The target was the Asp23/Gls24 family envelope stress response protein of Brachybacterium phenoliresistens, or possibly one domain of it: MTVTGLDTLVRGSTTVPRQVVARIAEQAAAETAASAAGRGARPAARPDADCELYGRTAVLRLEVDLAHPVPLAATLRSLRAHVVRRVEALAGVSVGRLDVEIRALRPQDPARGGPR

The starting design was a minibinder of 76 residues: DRVRVRFDADGKMSPTPGDLSAIPDPRERLIRRSAYIQAVLEENPPAEAARRLAAFRARYGAGYDRGLAYYRRLFQ

This is the structural model for those sequences.
């Protein structure tokens, strides 16, 4: 009877469901999008994420709105870094791939940006 | 159909332009064209960047020129 308890703990039986990983990614992306948007931006639609797990490695797909004008590559790198950090810290899985789809580029202040 | 960016495990970003002709808002089209140009220039060696941007210019013509002008204003 002593075989089951220790072996279970050693094998790392604590796994996080992929839906929880997806929710962590959505929240982290929302935090990054809000930070990049500045003070006058309207609330963005919530990011939407999917996750597949392969052992302890996550493959993530994420749909976001981003503000404009922003430094786009820097903003996307910050978004990725924050998502990866939060998924690793809270779910204990690494991120093997992150695909980001930009649903919309939203003006921060349409009156100040002017019509084009 | 939309602008997509892929990050591999090491954080290398690989952007794609998507179908820019399907975006009806001219301001959004301009921003997405410049986002693609920006990402190609930042993530690729000069020879590969030149190849990808030549293909993009061949496909999108005047949209490329406006996107490049917008990009240059952001990074000059």
């Amino acid at each position: 009877m002593t075989v089951t308890g220790l072996d279970t703990l050693v094998r790392g039986s604590t796994t996080v469901p992929r839906q929880v990983v997806a929710r962590i990614a959505e929240q982290a992306a929302a935090e990054t999008a809000a930070s990049a948007a500045g003070r006058g931006a309207r609330p963005a639609a919530r990011p939407d994420a999917d996750c597949e797990l392969y052992g302890r490695t996550a493959v993530l797909r994420l749909e976001v709105d981003l503000a404009h004008p922003v430094p786009l590559a820097a903003t996307l790198r910050s978004l990725r870094a924050h998502v990866v950090r939060r998924v690793e810290a809270l779910a204990g899985v690494s991120v093997g791939r992150l695909d980001v789809e930009i649903r919309a580029l939203r003006p921060q202040d349409p009156a100040r940006g002017g019509p084009r | 159909d939309r602008v997509r960016v892929r990050f591999d495990a090491d954080g290398k970003m690989s952007p794609t332009p998507g179908d820019l002709s399907a975006i009806p808002d001219p301001r959004e089209r301009l921003i997405r064209r410049s986002a693609y140009i920006q990402a190609v220039l930042e993530e690729n060696p000069p020879a590969e960047a030149a190849r990808r941007l030549a293909a993009f210019r061949a496909r999108y013509g005047a949209g490329y020129d406006r996107g490049l002008a917008y990009y240059r204003r952001l990074f000059q």

The site on the target comprised a helical stretch from Leu72 to Arg80, the preceding loop from His68 to Pro71, and a largely extended segment from Val95 to Leu105, with Glu63 and Pro115 also contributing. It mixed nonpolar side chains with charged ones. All structures were computed, and every statement about binding rests on a prediction of the interface rather than on a measurement.

Each variant was compared with the baseline, meaning the best design up to that point, and every swap was made in the binder. The first baseline was the starting design, which the model could not place on the target with confidence.

The swap R2V left the predicted binding about the same. It replaced a long, positively charged side chain in the binder's N-terminal loop with a small branched one. Neither version had a reliable position on the target, so no contact could be assigned to either residue, and the swap was not kept.

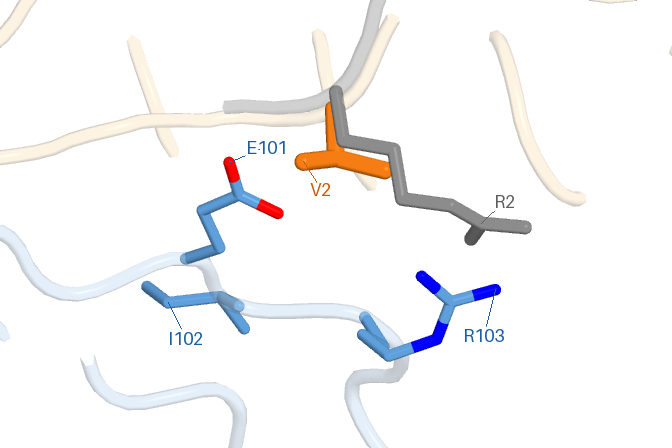
The R2V swap with target Glu101, Ile102 and Arg103; in the close-ups the old side chain is gray, the new one orange and the target's residues blue. The close-ups each come from a single predicted structure, whose polar contacts are dashed; some don't hold up in repeat predictions, and the text doesn't count them.

With F7T, the predicted effect was negative. A large aromatic residue in the binder's first strand became a small polar one. Threonine suits strands well but offers much less nonpolar surface, which may have mattered, although the placement was too uncertain before and after to show a lost contact. Phe7 stayed.

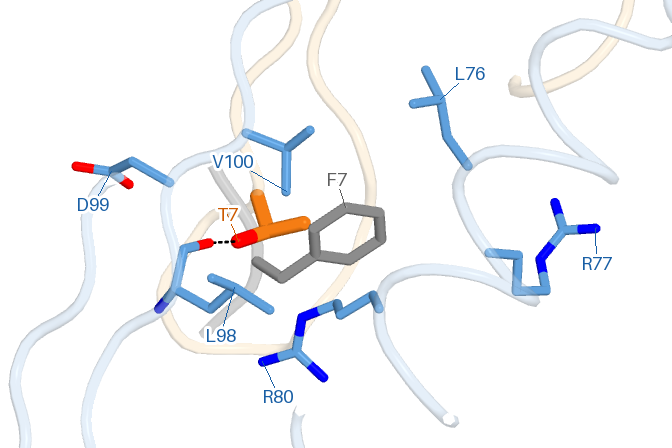
The F7T swap with target Leu76, Arg77, Arg80, Leu98, Asp99 and Val100.

I31H made no appreciable difference to the prediction. The swap put a polar ring in place of an aliphatic side chain in the first helix. The binder still lacked a defined docking position, and the baseline was retained.

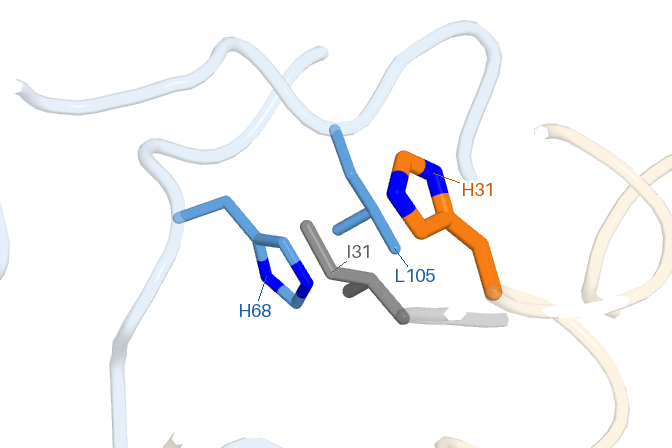
The I31H swap with target His68 and Leu105.

In the third helix, Y70L was likewise neutral in the model. Leucine preserved hydrophobic character while removing the aromatic ring and its hydroxyl. With no trustworthy complex for either version, the result said little about what this position preferred, and Tyr70 was left in place.

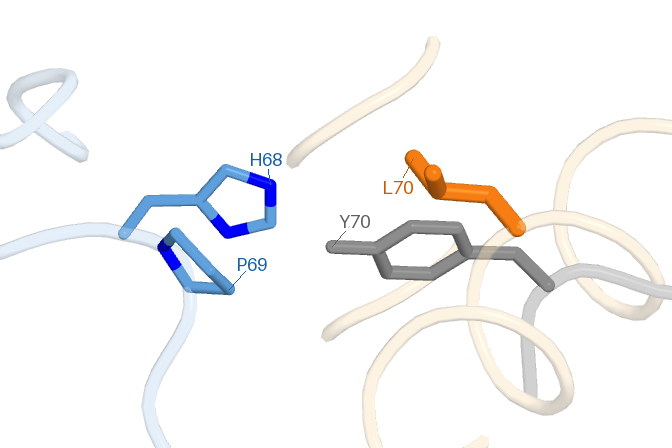
The Y70L swap with target His68 and Pro69.

A variant combining R6F, F7M and R32V was about as likely to bind as the baseline, by the model. It removed positive charges from the first strand and first helix, and exchanged the ring at position 7 for a flexible nonpolar chain. Docking remained unresolved, and the separate effects could not be distinguished. None of the swaps was adopted.

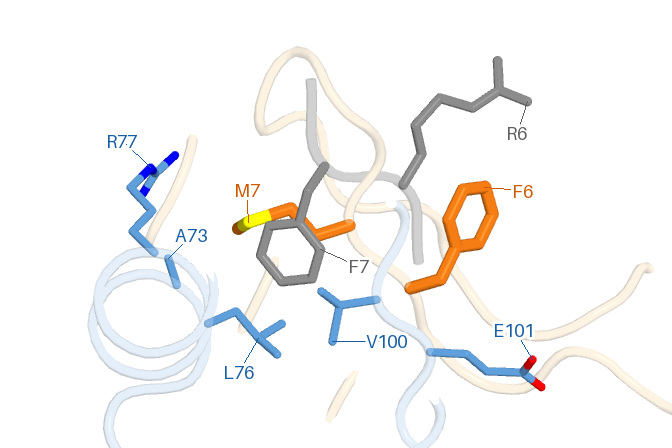
The F7M and R6F swaps, with the old binder laid onto the new pose, and target Ala73, Leu76, Arg77, Val100 and Glu101.

Tested alone, R32V had a negligible predicted effect. Trading this arginine for a short hydrophobic residue did not settle the binder on the target, so there were again no dependable contacts to compare. Arg32 was retained.

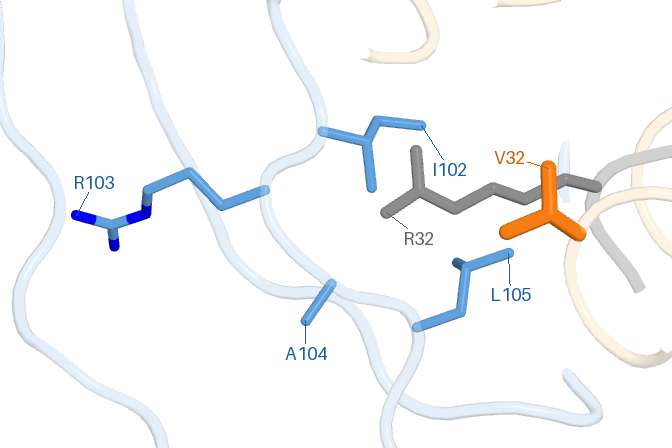
The R32V swap with target Ile102, Arg103, Ala104 and Leu105.

Together, R2M, R4K and F7L made the design less likely to bind, by the model. The variant lost a charge at position 2, kept one at position 4 and replaced the ring at position 7 with a smaller aliphatic group. No reliable interface was available to explain the decline or to tie it to one swap, and the variant was discarded.

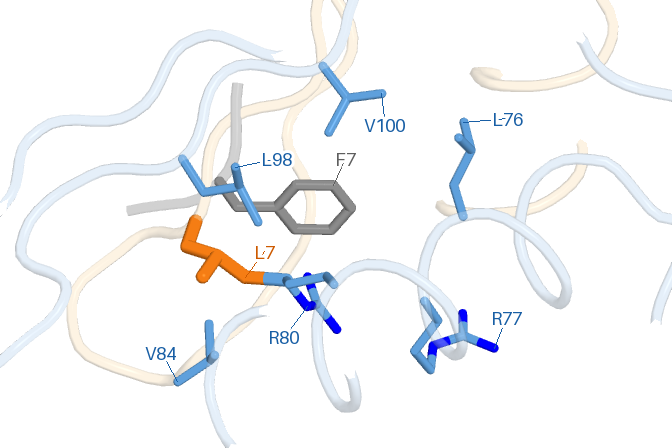
The F7L swap with target Leu76, Arg77, Arg80, Val84, Leu98 and Val100.

The combination of R2Y, G11Y and R32M left the prediction essentially level. It added aromatic rings in the N-terminal loop and second strand, and an uncharged chain in the first helix. This extra nonpolar surface did not produce a well-defined complex, and the baseline stood.

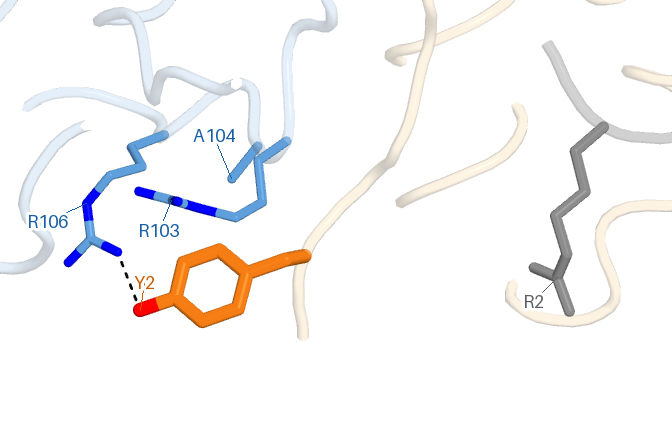
The R2Y swap, with the old binder laid onto the new pose, and target Arg103, Ala104 and Arg106.

For F7M with E28N and A35R, the predicted effect was negative. Besides altering the strand, these swaps made the first helix more positive by removing an acid and adding an arginine. F7M had also appeared in a neutral variant, but with different partners, so the cause could not be isolated. The binder's placement stayed uncertain, and the swaps were dropped.

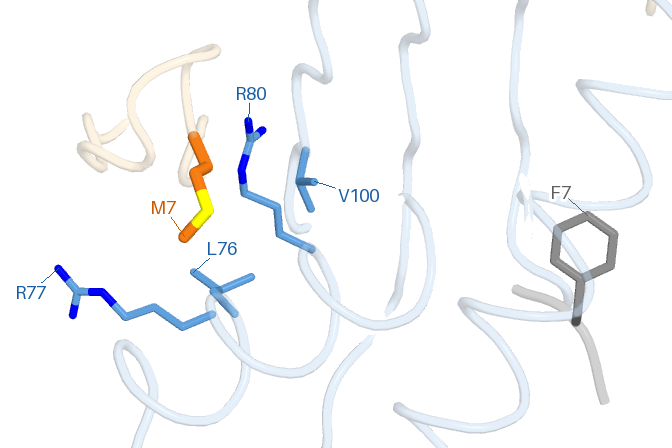
The F7M swap, with the old binder laid onto the new pose, and target Leu76, Arg77, Arg80 and Val100.

A39I made the design far more likely to bind, by the model. With alanine at this position in the first helix, the binder had not docked convincingly. With isoleucine it did, and the new side chain rested against Leu72 and Leu76 of the target helix. The larger branched group probably covered a hydrophobic patch that a methyl group could not reach, giving the rest of the interface an anchor. This variant became the baseline.

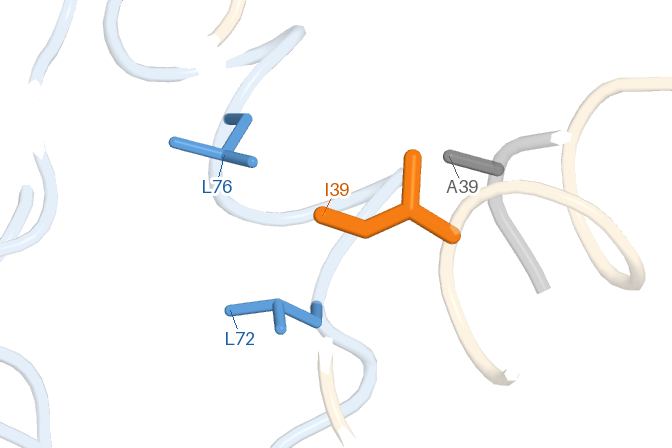
The A39I swap with target Leu72 and Leu76.

At the same position, I39N had a strongly negative predicted effect. Where Ile39 had met both target leucines, Asn39 made no persistent contact. The loss spread along the binder's helix: Gln38 gave up its hydrogen bond to the backbone of target Val70, and Glu43 no longer lay against target Ala73. Asparagine is not much smaller than isoleucine, but its amide needs hydrogen-bond partners that leucine side chains cannot supply. The alanine and asparagine results together suggested a need for both bulk and hydrophobicity, and Ile39 was kept.

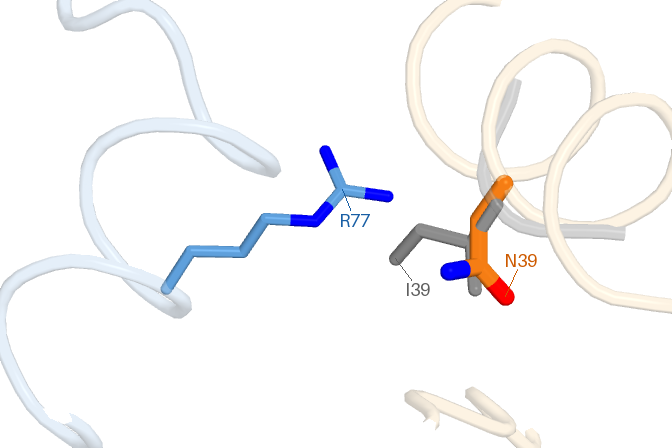
The I39N swap, with the old binder laid onto the new pose, and target Arg77.

R2M, now on its own, lowered the predicted likelihood of binding. In the baseline, binder Arg2 formed a salt bridge with target Glu101 and lay against both that residue and Arg103. Methionine still touched Glu101 but lost the salt bridge and the Arg103 contact. Charge pairing therefore appeared useful here once the binder was docked, which may be why removing it through R2V had cost nothing in the poorly placed starting design. Arg2 remained.

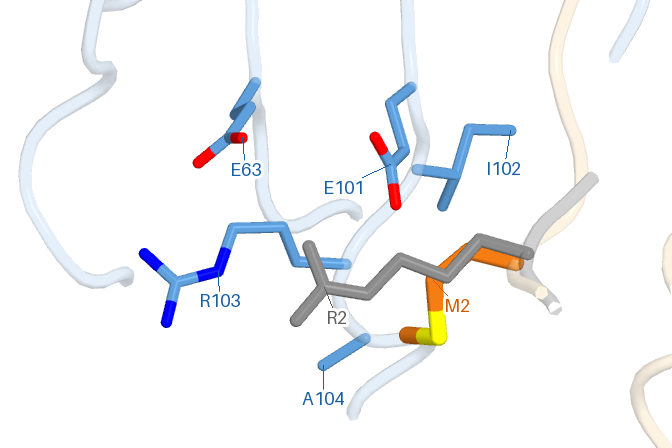
The R2M swap with target Glu63, Glu101, Ile102, Arg103 and Ala104.

The predicted effect of P24A was positive. Neither proline nor alanine at this loop position made steady contact with the target, so the contacts did not explain the gain. Releasing proline's backbone constraint may have let the loop before the first helix settle differently, but that was conjecture. The swap joined A39I in the baseline.

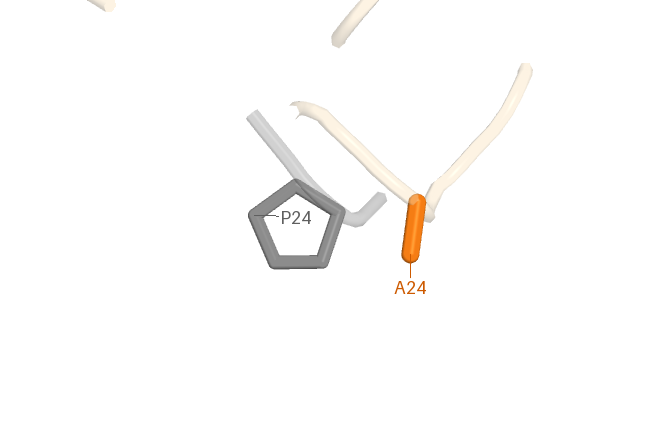
The P24A swap, with no target residue close enough to be drawn.

By the model, V3S was less likely to bind. Binder Val3 had engaged target Ile102 through both a backbone-to-backbone hydrogen bond and nonpolar packing. Serine preserved the hydrogen bond but not the packing, and binder Ile39 also lost its contact with target Leu76. Backbone pairing thus seemed to work best with a hydrophobic side chain supporting it, which may also have helped to keep the helix seated. The swap was rejected.

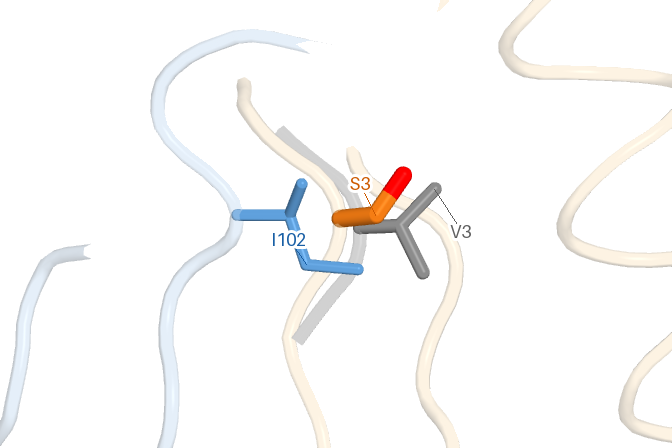
The V3S swap with target Ile102.

A9P produced little change in predicted binding. In the loop after the first strand, binder Ala9 had made backbone hydrogen bonds with target Arg80 and Gly96, and had also sat against Gly96. Proline kept the Arg80 bond and the packing but lost the hydrogen bond with Gly96, as expected for a residue with no backbone NH. A stiffer loop may have offset that loss. The baseline was unchanged.

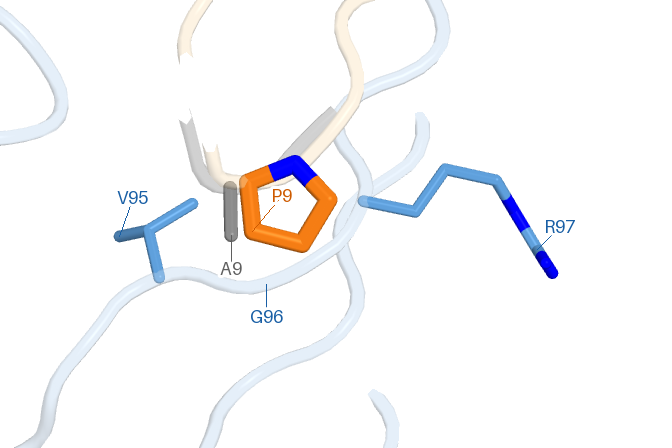
The A9P swap with target Val95, Gly96 and Arg97.

When A9P was combined with A50E and G67A, the design became more likely to bind, by the model. Pro9 behaved as before, keeping the Arg80 bond and the Gly96 packing while losing the Gly96 hydrogen bond. Positions 50 and 67, in the second and third helices, had no lasting target contact before or after. However, binder Tyr70 and Leu74 both gained packing against target Pro115. Alanine favors helices more than glycine does, so G67A might have steadied the helix carrying those residues. Since A9P alone was neutral, the gain probably involved one or both helix swaps, but neither was tested separately. All three were carried forward.

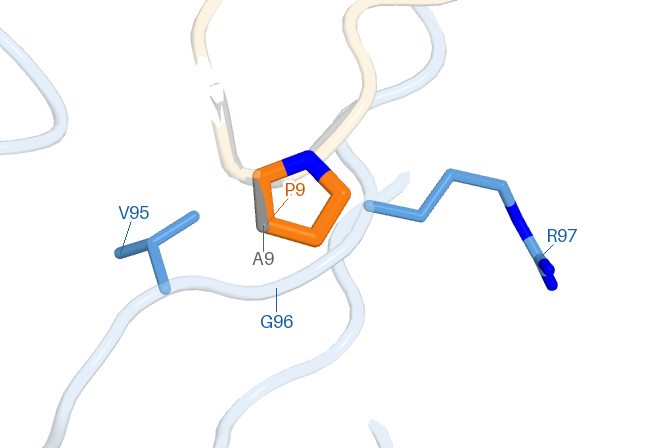
The A9P swap in the combined variant, with target Val95, Gly96 and Arg97.

That variant was the best overall. It carried A9P, P24A, A39I, A50E and G67A, had a confidently modelled interface, and was predicted to be far more likely to bind than the starting design.

Its sequence was: DRVRVRFDPDGKMSPTPGDLSAIADPRERLIRRSAYIQIVLEENPPAEAERRLAAFRARYGAGYDRALAYYRRLFQ

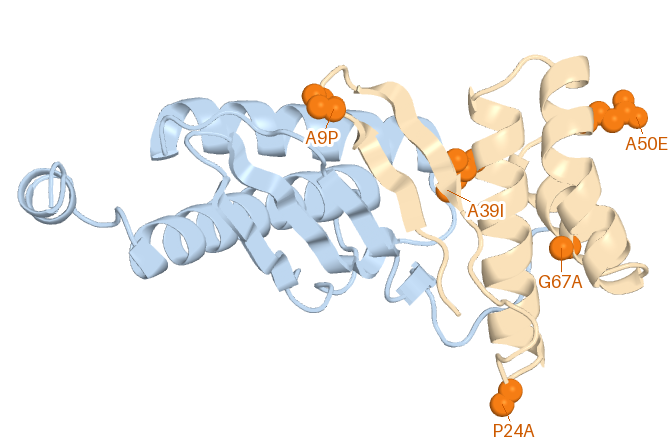
The whole final complex, with the target pale blue, the binder pale orange and the side chains that differ from the start shown as orange spheres.

Above all, the predictions favored a bulky hydrophobic side chain at binder position 39, against target Leu72 and Leu76. Polar residues flanked this anchor: Gln38 and Glu42 hydrogen-bonded to the target backbone around the start of its helix, and Glu43 formed a salt bridge with Arg77.

The modelled interface also relied on an extended binder segment, in which Val3, Val5 and Phe7 paired backbone to backbone with target Ile102, Val100 and Leu98. Their nonpolar side chains added packing, Val3 against Ile102, Val5 against Leu76, and Phe7 among Leu76, Arg77, Arg80, Leu98 and Val100. The intervening arginines met the target's acids, Arg2 pairing with Glu63 and Glu101, and Arg6 with Asp99 despite the like charge of nearby Arg97.

Further along the site, binder Ile31 covered target His68 and Leu105, and Arg32 hydrogen-bonded to the backbone of Ile102 and Arg103. Tyr70, Leu74 and Phe75 of the binder supplied large aromatic or aliphatic groups for the target's His68 to Val70 loop and Pro115. Positions 31, 32 and 70 were varied only before the binder had docked, so those neutral results did not establish that they were dispensable.

Overall, the predictions favored a hydrophobic anchor beside a paired strand, with complementary charges at the edges and alanine rather than proline at position 24. They argued against a very small or polar residue at position 39, serine in place of Val3, loss of the positive charge at position 2 and, on weaker evidence, a small polar replacement for Phe7.